A binder at this site on the DUF7343 domain-containing protein faces a mixed surface of charged side chains, nonpolar patches and exposed backbone. Covering it displaces water, so buried polar groups need new partners. All structures and binding effects described here come from computational prediction, not from experiment.

Target sequence: MKTYYAPGNGNGRENTAVVLKTLKPEERSIVNVLDAHGGTYLQKYITREAGLSRLKTHRMVAALSERGIVQVEKYGNTNQVKLAKWFHDGMHQP

Starting nanobody (VHH): QVQLVESGGGLVQAGGSLRLSCAASGITSKIFMMAWYRQDPGKQRALVARIYGGTFINYDDSVKGRFTISRDNAKNTVHLQMNSLKPEDTAVYYCNAELNFDDRDYWGQGTQVTVSS

Folding the sequences together gives this model.
């Protein structure tokens, strides 16, 4: 297993501004849809509103989850997706 | 009830190694993040290392290259491999966890690490 260092400040806090710059356009679209819905939304509706395919949404949500940007939990026949608190707070703070 | 139990602390000579482990029990949802903090006497807890899924990791600069955090999601366990230990690494080490869709922090009771010169 390979260890990757995440961007962050010197006191161990994650740095949202740096992480935002690393997002692919499709990942940014998903984050924007989540933010527009208070930070939590169903993946099936994210797919519709972001204008992505179901497969691409699934892949991008999985990538965001692996990086600790979103939390994902099974919800019926779809997933509930939530912006991680550190990331969502950082989007709305200096 | 969610409980975090640390193990693996102790006394070691400088240059030596220790492996800390933390097991989570009473888990009712997926663990989002696990971390190790340290506390020196009279000071606030400070982040040592944090791991989210399996490969997204934050390290304090003072431990990069010497410490490795890893996580076994199937066992709800986090480890801290501590190599090339220095007397400055002496502290109480605490396990910390955050569960999915739960904004509460969970903490262990701590394990002492003492590095003698």
């Amino acid at each position: 297993m390979k260890t990757y260092y995440a961007p962050g400040n010197g006191n161990g806090r994650e740095n949202t501004a740096v992480v935002l710059k690393t997002l692919k356009p499709e990942e940014r679209s998903i984050v924007n849809v989540l933010d527009a819905h208070g930070g939590t939304y169903l993946q099936k509706y994210i797919t519709r509103e972001a204008g992505l395919s179901r497969l691409k949404t699934h892949r991008m949500v999985a990538a965001l989850s692996e990086r600790g940007i979103v939390q994902v939990e099974k919800y019926g026949n779809t997933n509930q997706v939530k912006l991680a608190k550190w990331f969502h707070d950082g989007m709305h703070q200096p | 009830q969610v409980q975090l139990v640390e193990s693996g602390g102790g006394l070691v000579q400088a240059g030596g190694s220790l492996r800390l482990s933390c097991a989570a029990s009473g888990i009712t949802s997926k663990i989002f993040m696990m971390a190790w903090y340290r506390q020196d006497p009279g000071k606030q807890r400070a982040l040592v290392a944090r791991i989210y899924g399996g490969t997204f990791i934050n390290y304090d600069d003072s431990v990069k290259g010497r410490f490795t955090i890893s996580r076994d999601n199937a066992k709800n366990t986090v480890h801290l491999q501590m190599n090339s230990l220095k007397p400055e690494d002496t502290a109480v080490y605490y396990c910390n966890a955050e569960l999915n869709f739960d904004d509460r922090d969970y903490w262990g009771q701590g394990t002492q690490v003492t590095v003698s010169s």

Numbering runs sequentially along each chain, not by an antibody scheme. Mutated residues belong to the binder, and the residues they touch belong to the target. Each variant is built on and compared with the current lead, initially the starting nanobody.

In CDR3, Asp103 forms a salt bridge with target Lys82. What follows from mutating aspartate 103 to glycine?

Prediction: The mutation is expected to hurt, and no reliable complex emerges. Glycine removes the charge and may loosen the loop.

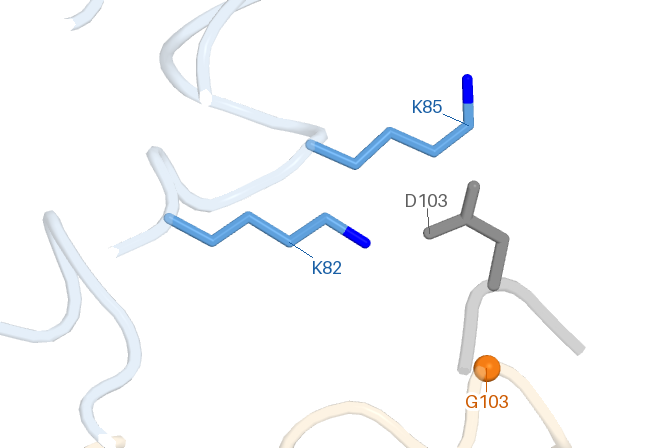
Aspartate 103 to glycine, with the old side chain gray, the new residue orange, and target Lys82 and Lys85 blue. The close-ups each come from a single predicted structure, whose polar contacts are dashed; only those that persist from model to model count as bonds in the text.

Tyr52 in CDR2 touches target Gly68. Phe101 in CDR3 lies across Gln71, Val72, Glu73, Gln80 and Lys82, its backbone hydrogen-bonded to Gln71. What about tyrosine 52 to leucine with phenylalanine 101 to isoleucine?

Prediction: The pair is predicted to be strongly deleterious, leaving the binder's placement uncertain. Losing either flat ring could be responsible.

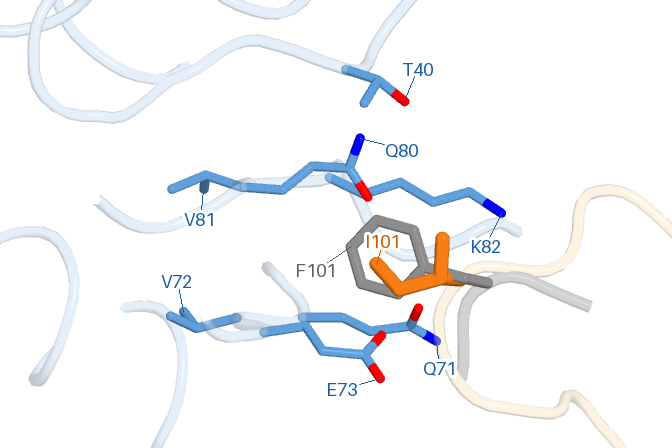
Phenylalanine 101 to isoleucine, near target Gln71, Val72, Glu73 and Lys82.

In CDR2, Gly54 grazes target Glu66 and Phe56 rests on Arg67. How does glycine 54 to arginine with phenylalanine 56 to leucine fare?

Prediction: Expected to help, this variant becomes the current lead. Arg54 touches Met1 and gains a salt bridge and backbone hydrogen bond with Glu66, while Leu56 nestles against Tyr4, Ala6, Arg67 and Trp86. The binder shifts, pairing its Thr55 backbone with target Tyr4 but losing its Tyr52 contact with Gly68 and its Asn100 bond to Val72. Either mutation could drive the gain.

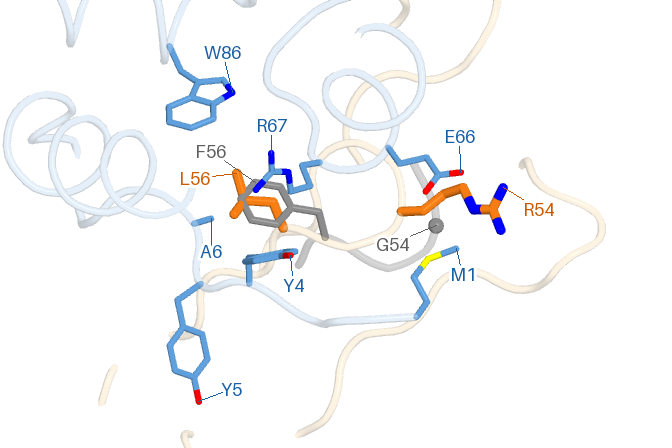
Glycine 54 to arginine and phenylalanine 56 to leucine, near target Tyr4, Glu66, Arg67 and Trp86.

Thr55 touches target Met1 and Lys2 and pairs backbones with Tyr4 and Glu66. Ile57 touches Thr3 and pairs with Tyr4 and Ala6. What do threonine 55 to histidine and isoleucine 57 to leucine do?

Prediction: Together they are predicted to be neutral, so the lead stands. His55 contacts Met1, Lys2 and Glu66, and Leu57 adds Tyr5. The backbone pairing survives, perhaps explaining the tolerance.

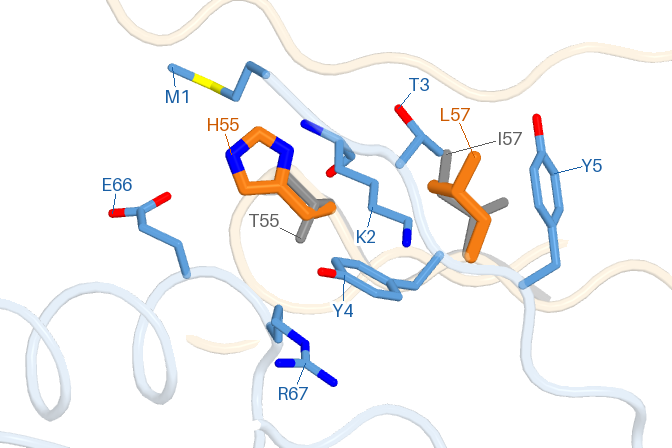
Threonine 55 to histidine and isoleucine 57 to leucine, near target Thr3, Tyr5 and Glu66.

Phe32 in CDR1 contacts target Gly68, Gln71, Ala84 and Trp86, while Phe101 still covers the strand around Gln71. What about phenylalanine 32 to valine with phenylalanine 101 to tryptophan?

Prediction: This is expected to hurt badly, with no dependable binding arrangement. Tryptophan may be too bulky, but its effect cannot be separated from valine's.

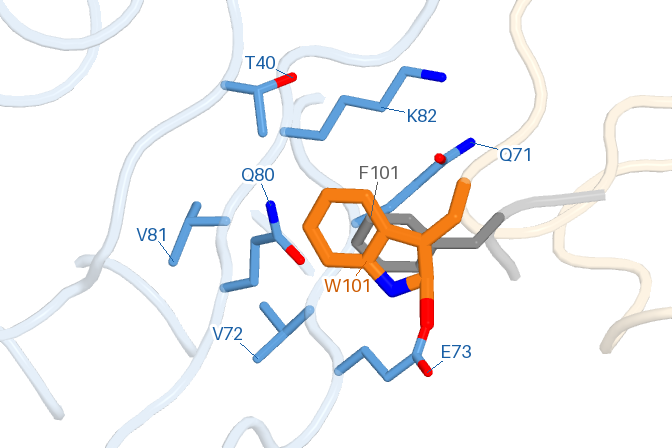
Phenylalanine 101 to tryptophan, near target Gln71, Glu73 and Lys82.

Phe32 has those same contacts, and Asn58 in CDR2 hydrogen-bonds to the backbone of target Pro7. What comes of phenylalanine 32 to asparagine with asparagine 58 to glutamine?

Prediction: The pair is predicted to be beneficial and is carried forward. Asn32 keeps only Gln71. Gln58 touches Ala6 and hydrogen-bonds to Asn15 and the Pro7 and Gly10 backbones, and binder Tyr52 also bonds to Asn15. Glutamine's longer reach plausibly contributes, though neither mutation is tested alone.

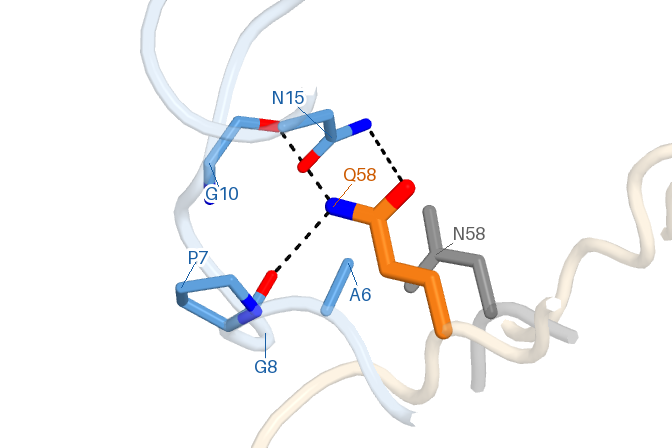
Asparagine 58 to glutamine, near target Pro7, Gly10 and Asn15.

Ile57 now lies against target Thr3 and Tyr5, still paired with Tyr4 and Ala6. What does isoleucine 57 to leucine do alone?

Prediction: It is expected to help and joins the lead. The contacts are unchanged and do not explain the gain.

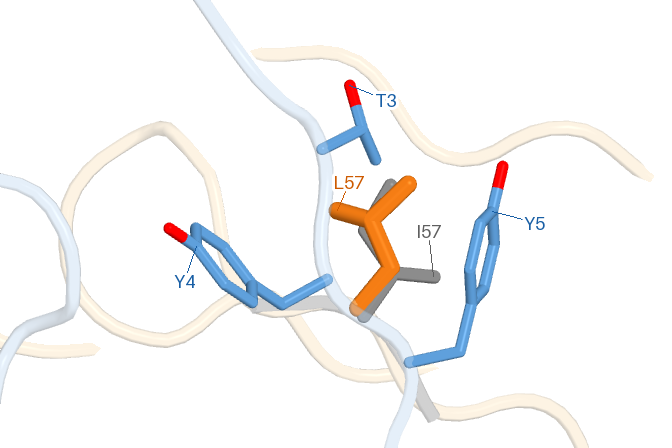
Isoleucine 57 to leucine, near target Thr3, Tyr4 and Tyr5.

Asn100 in CDR3 leans on target Gln71. What is the effect of asparagine 100 to serine?

Prediction: A neutral result is predicted, and asparagine stays. Serine also touches Gln71, suggesting that either small polar residue suffices.

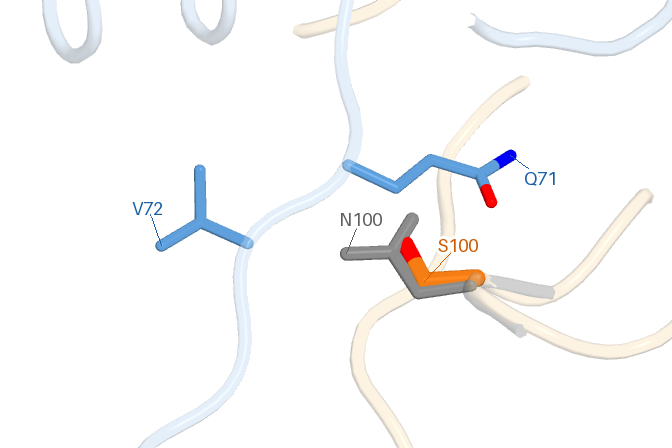
Asparagine 100 to serine, near target Gln71 and Val72.

Asn32 touches target Gln71, and Asp103 pairs with Lys82. How does asparagine 32 to aspartate with aspartate 103 to glutamate fare?

Prediction: A strongly deleterious effect is predicted. Asp32 moves to Ala84, Lys85 and Trp86, while Glu103 loses the salt bridge and only brushes Lys85. Binder Phe101 loses Gln71 and Val72, so one or both mutations probably unseat CDR3.

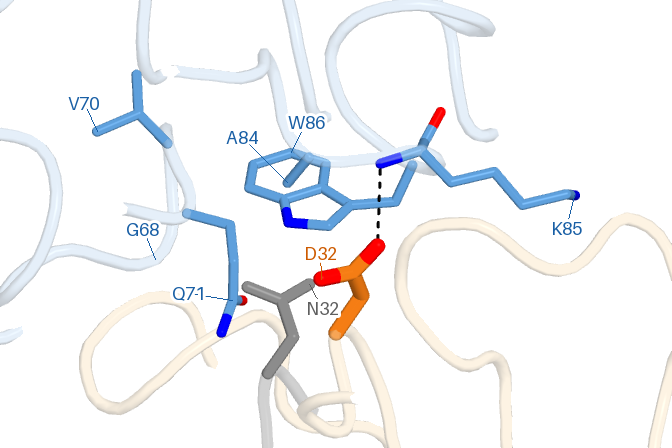
Asparagine 32 to aspartate, near target Gln71, Ala84, Lys85 and Trp86.

Tyr52 bonds to target Asn15 and touches Trp86, while Leu57 runs along Thr3 through Ala6. What about tyrosine 52 to histidine with leucine 57 to glycine?

Prediction: They are expected to hurt greatly. His52 keeps Trp86 and bonds to the Arg67 backbone, but Gly57 holds no lasting contact. The binder shifts and its Thr55 loses backbone pairing, possibly because flexible glycine supports a strand poorly, though histidine may contribute.

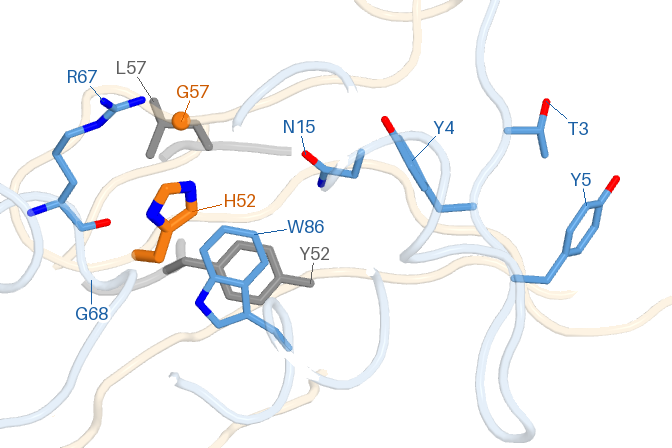
Tyrosine 52 to histidine and leucine 57 to glycine, near target Tyr5, Asn15 and Trp86.

Leu57 sets its side chain against target Thr3 and Tyr5. What follows from leucine 57 to glutamine?

Prediction: This is predicted to be highly deleterious. Gln57 has no stable partner, and binder Thr55 loses its backbone bond to Tyr4. Nonpolar packing here appears to hold the paired strands together.

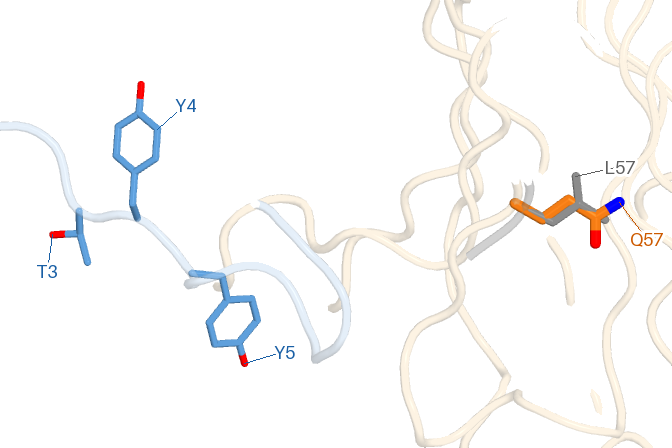
Leucine 57 to glutamine, near target Thr3, Tyr4 and Tyr5.

Thr55 touches target Met1 and bonds to the Tyr4 and Glu66 backbones. What does threonine 55 to arginine do?

Prediction: Arginine is expected to help and enters the lead. It retains Met1 and the backbone pairing while adding a salt bridge with Glu66, the likely source of the gain.

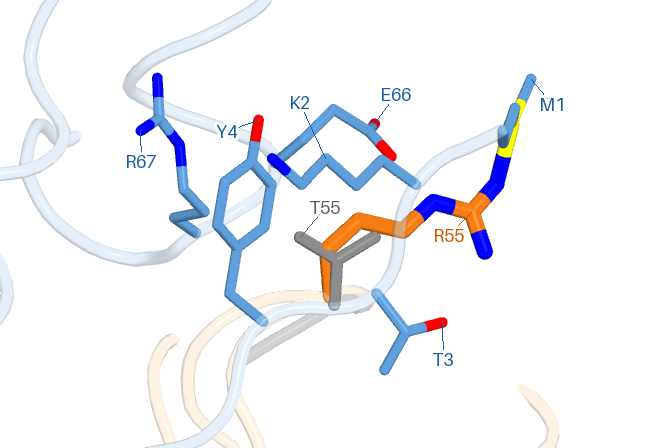
Threonine 55 to arginine, near target Met1, Tyr4 and Glu66.

Tyr52 contacts target Asn15 and Trp86, and Arg54 holds Glu66 through both backbone and charge. What about tyrosine 52 to aspartate with arginine 54 to lysine?

Prediction: The combination is predicted to be severely deleterious and yields no credible complex. Lysine preserves the charge, making aspartate the likelier cause, but neither is isolated.

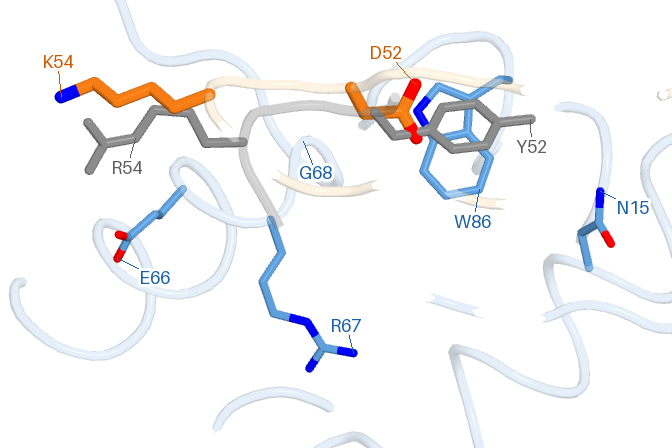
Tyrosine 52 to aspartate and arginine 54 to lysine, near target Asn15, Glu66 and Trp86.

Arg55 contacts target Met1 and Tyr4 and forms a salt bridge with Glu66. How does arginine 55 to aspartate fare?

Prediction: Reversing the charge is expected to hurt sharply. Asp55 keeps Tyr4 and finds a salt bridge with Arg67 but loses Glu66, while binder Leu56 loses Tyr5 and Arg67. Repulsion from Glu66 probably outweighs the new pairing.

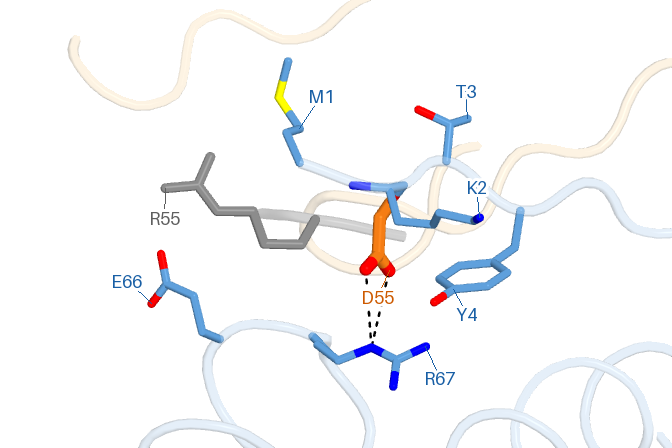
Arginine 55 to aspartate, near target Tyr4, Glu66 and Arg67.

Gln58 touches target Ala6 and bonds to Pro7, Gly10 and Asn15. What comes of glutamine 58 to glycine?

Prediction: It is predicted to be strongly deleterious. Gly58 merely skims Ala6 and Gly8, which suggests that glutamine's hydrogen bonds matter.

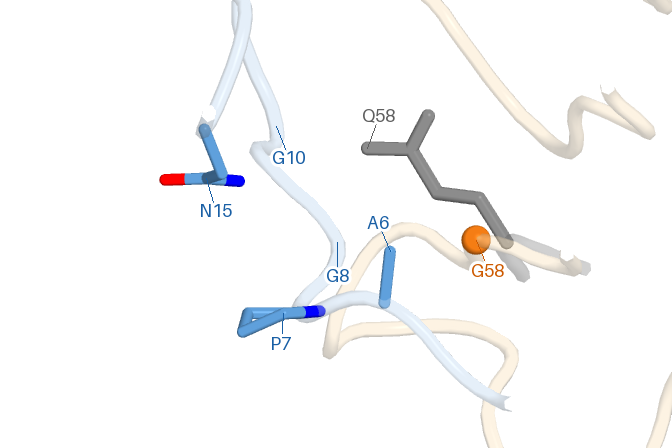
Glutamine 58 to glycine, near target Ala6, Pro7, Gly10 and Asn15.

Glu98 in CDR3 makes only glancing contact with target Gln71, Lys85 and Trp86. What does glutamate 98 to asparagine do?

Prediction: The mutation is predicted to be beneficial and is kept. Asn98 has no persistent target partner, so contacts do not explain this. Removing a poorly paired charge is one possibility.

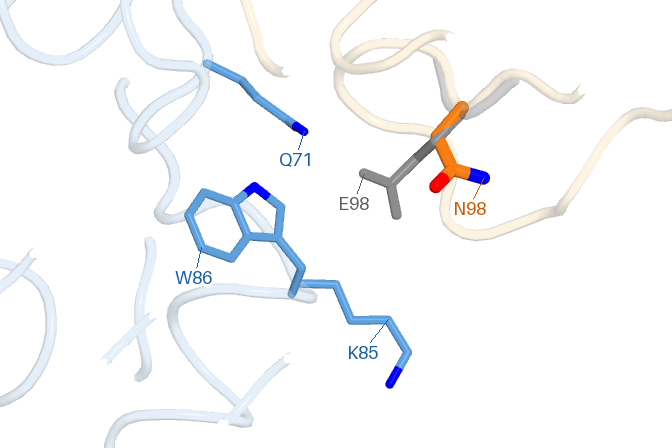
Glutamate 98 to asparagine, near target Gln71, Lys85 and Trp86.

Leu57 lines target Thr3 through Ala6, and Phe101 covers Gln71, Val72, Glu73 and Lys82. What about leucine 57 to methionine with phenylalanine 101 to aspartate?

Prediction: These are expected to hurt severely, and the binder cannot be placed reliably. Trading a ring for a negative charge near Glu73 is a plausible cause, although methionine may share the blame.

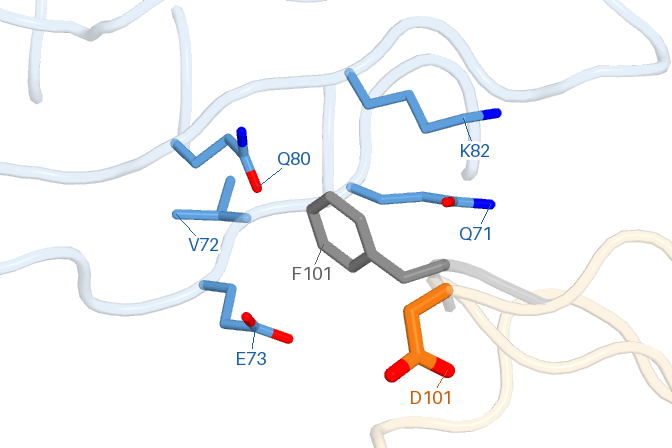
Phenylalanine 101 to aspartate, overlaid on the lead's pose near target Gln71, Glu73 and Lys82.

The best design is the lead formed by glutamate 98 to asparagine, which also carries Asn32, Arg54, Arg55, Leu56, Leu57 and Gln58. It is predicted to be far better than the start, with a confidently modelled interface.

Final sequence: QVQLVESGGGLVQAGGSLRLSCAASGITSKINMMAWYRQDPGKQRALVARIYGRRLLQYDDSVKGRFTISRDNAKNTVHLQMNSLKPEDTAVYYCNANLNFDDRDYWGQGTQVTVSS

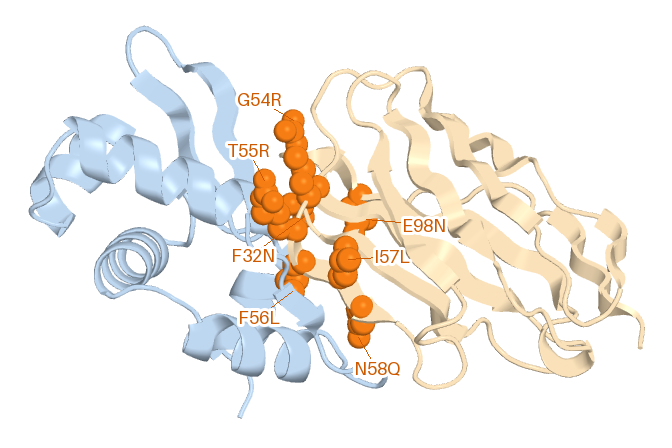
The final complex, with the target pale blue, the binder pale orange and side chains that differ from the start as orange spheres.

The predictions favor a binder whose CDR2 pairs backbones with target Tyr4 and Ala6. Along that segment, they favor arginines at 54 and 55 facing target Glu66, leucines at 56 and 57 for nonpolar packing, and glutamine at 58 to reach target Pro7, Gly10 and Asn15. They also favor keeping binder Asp103, Tyr52 and Phe101, although the two rings are only ever replaced alongside other mutations. Small polar residues serve at binder position 100, and asparagine suits 98 and is accommodated at 32. The changes to avoid in the binder are a negative charge at 55, glutamine and probably glycine at 57, and glycine at 58 or 103.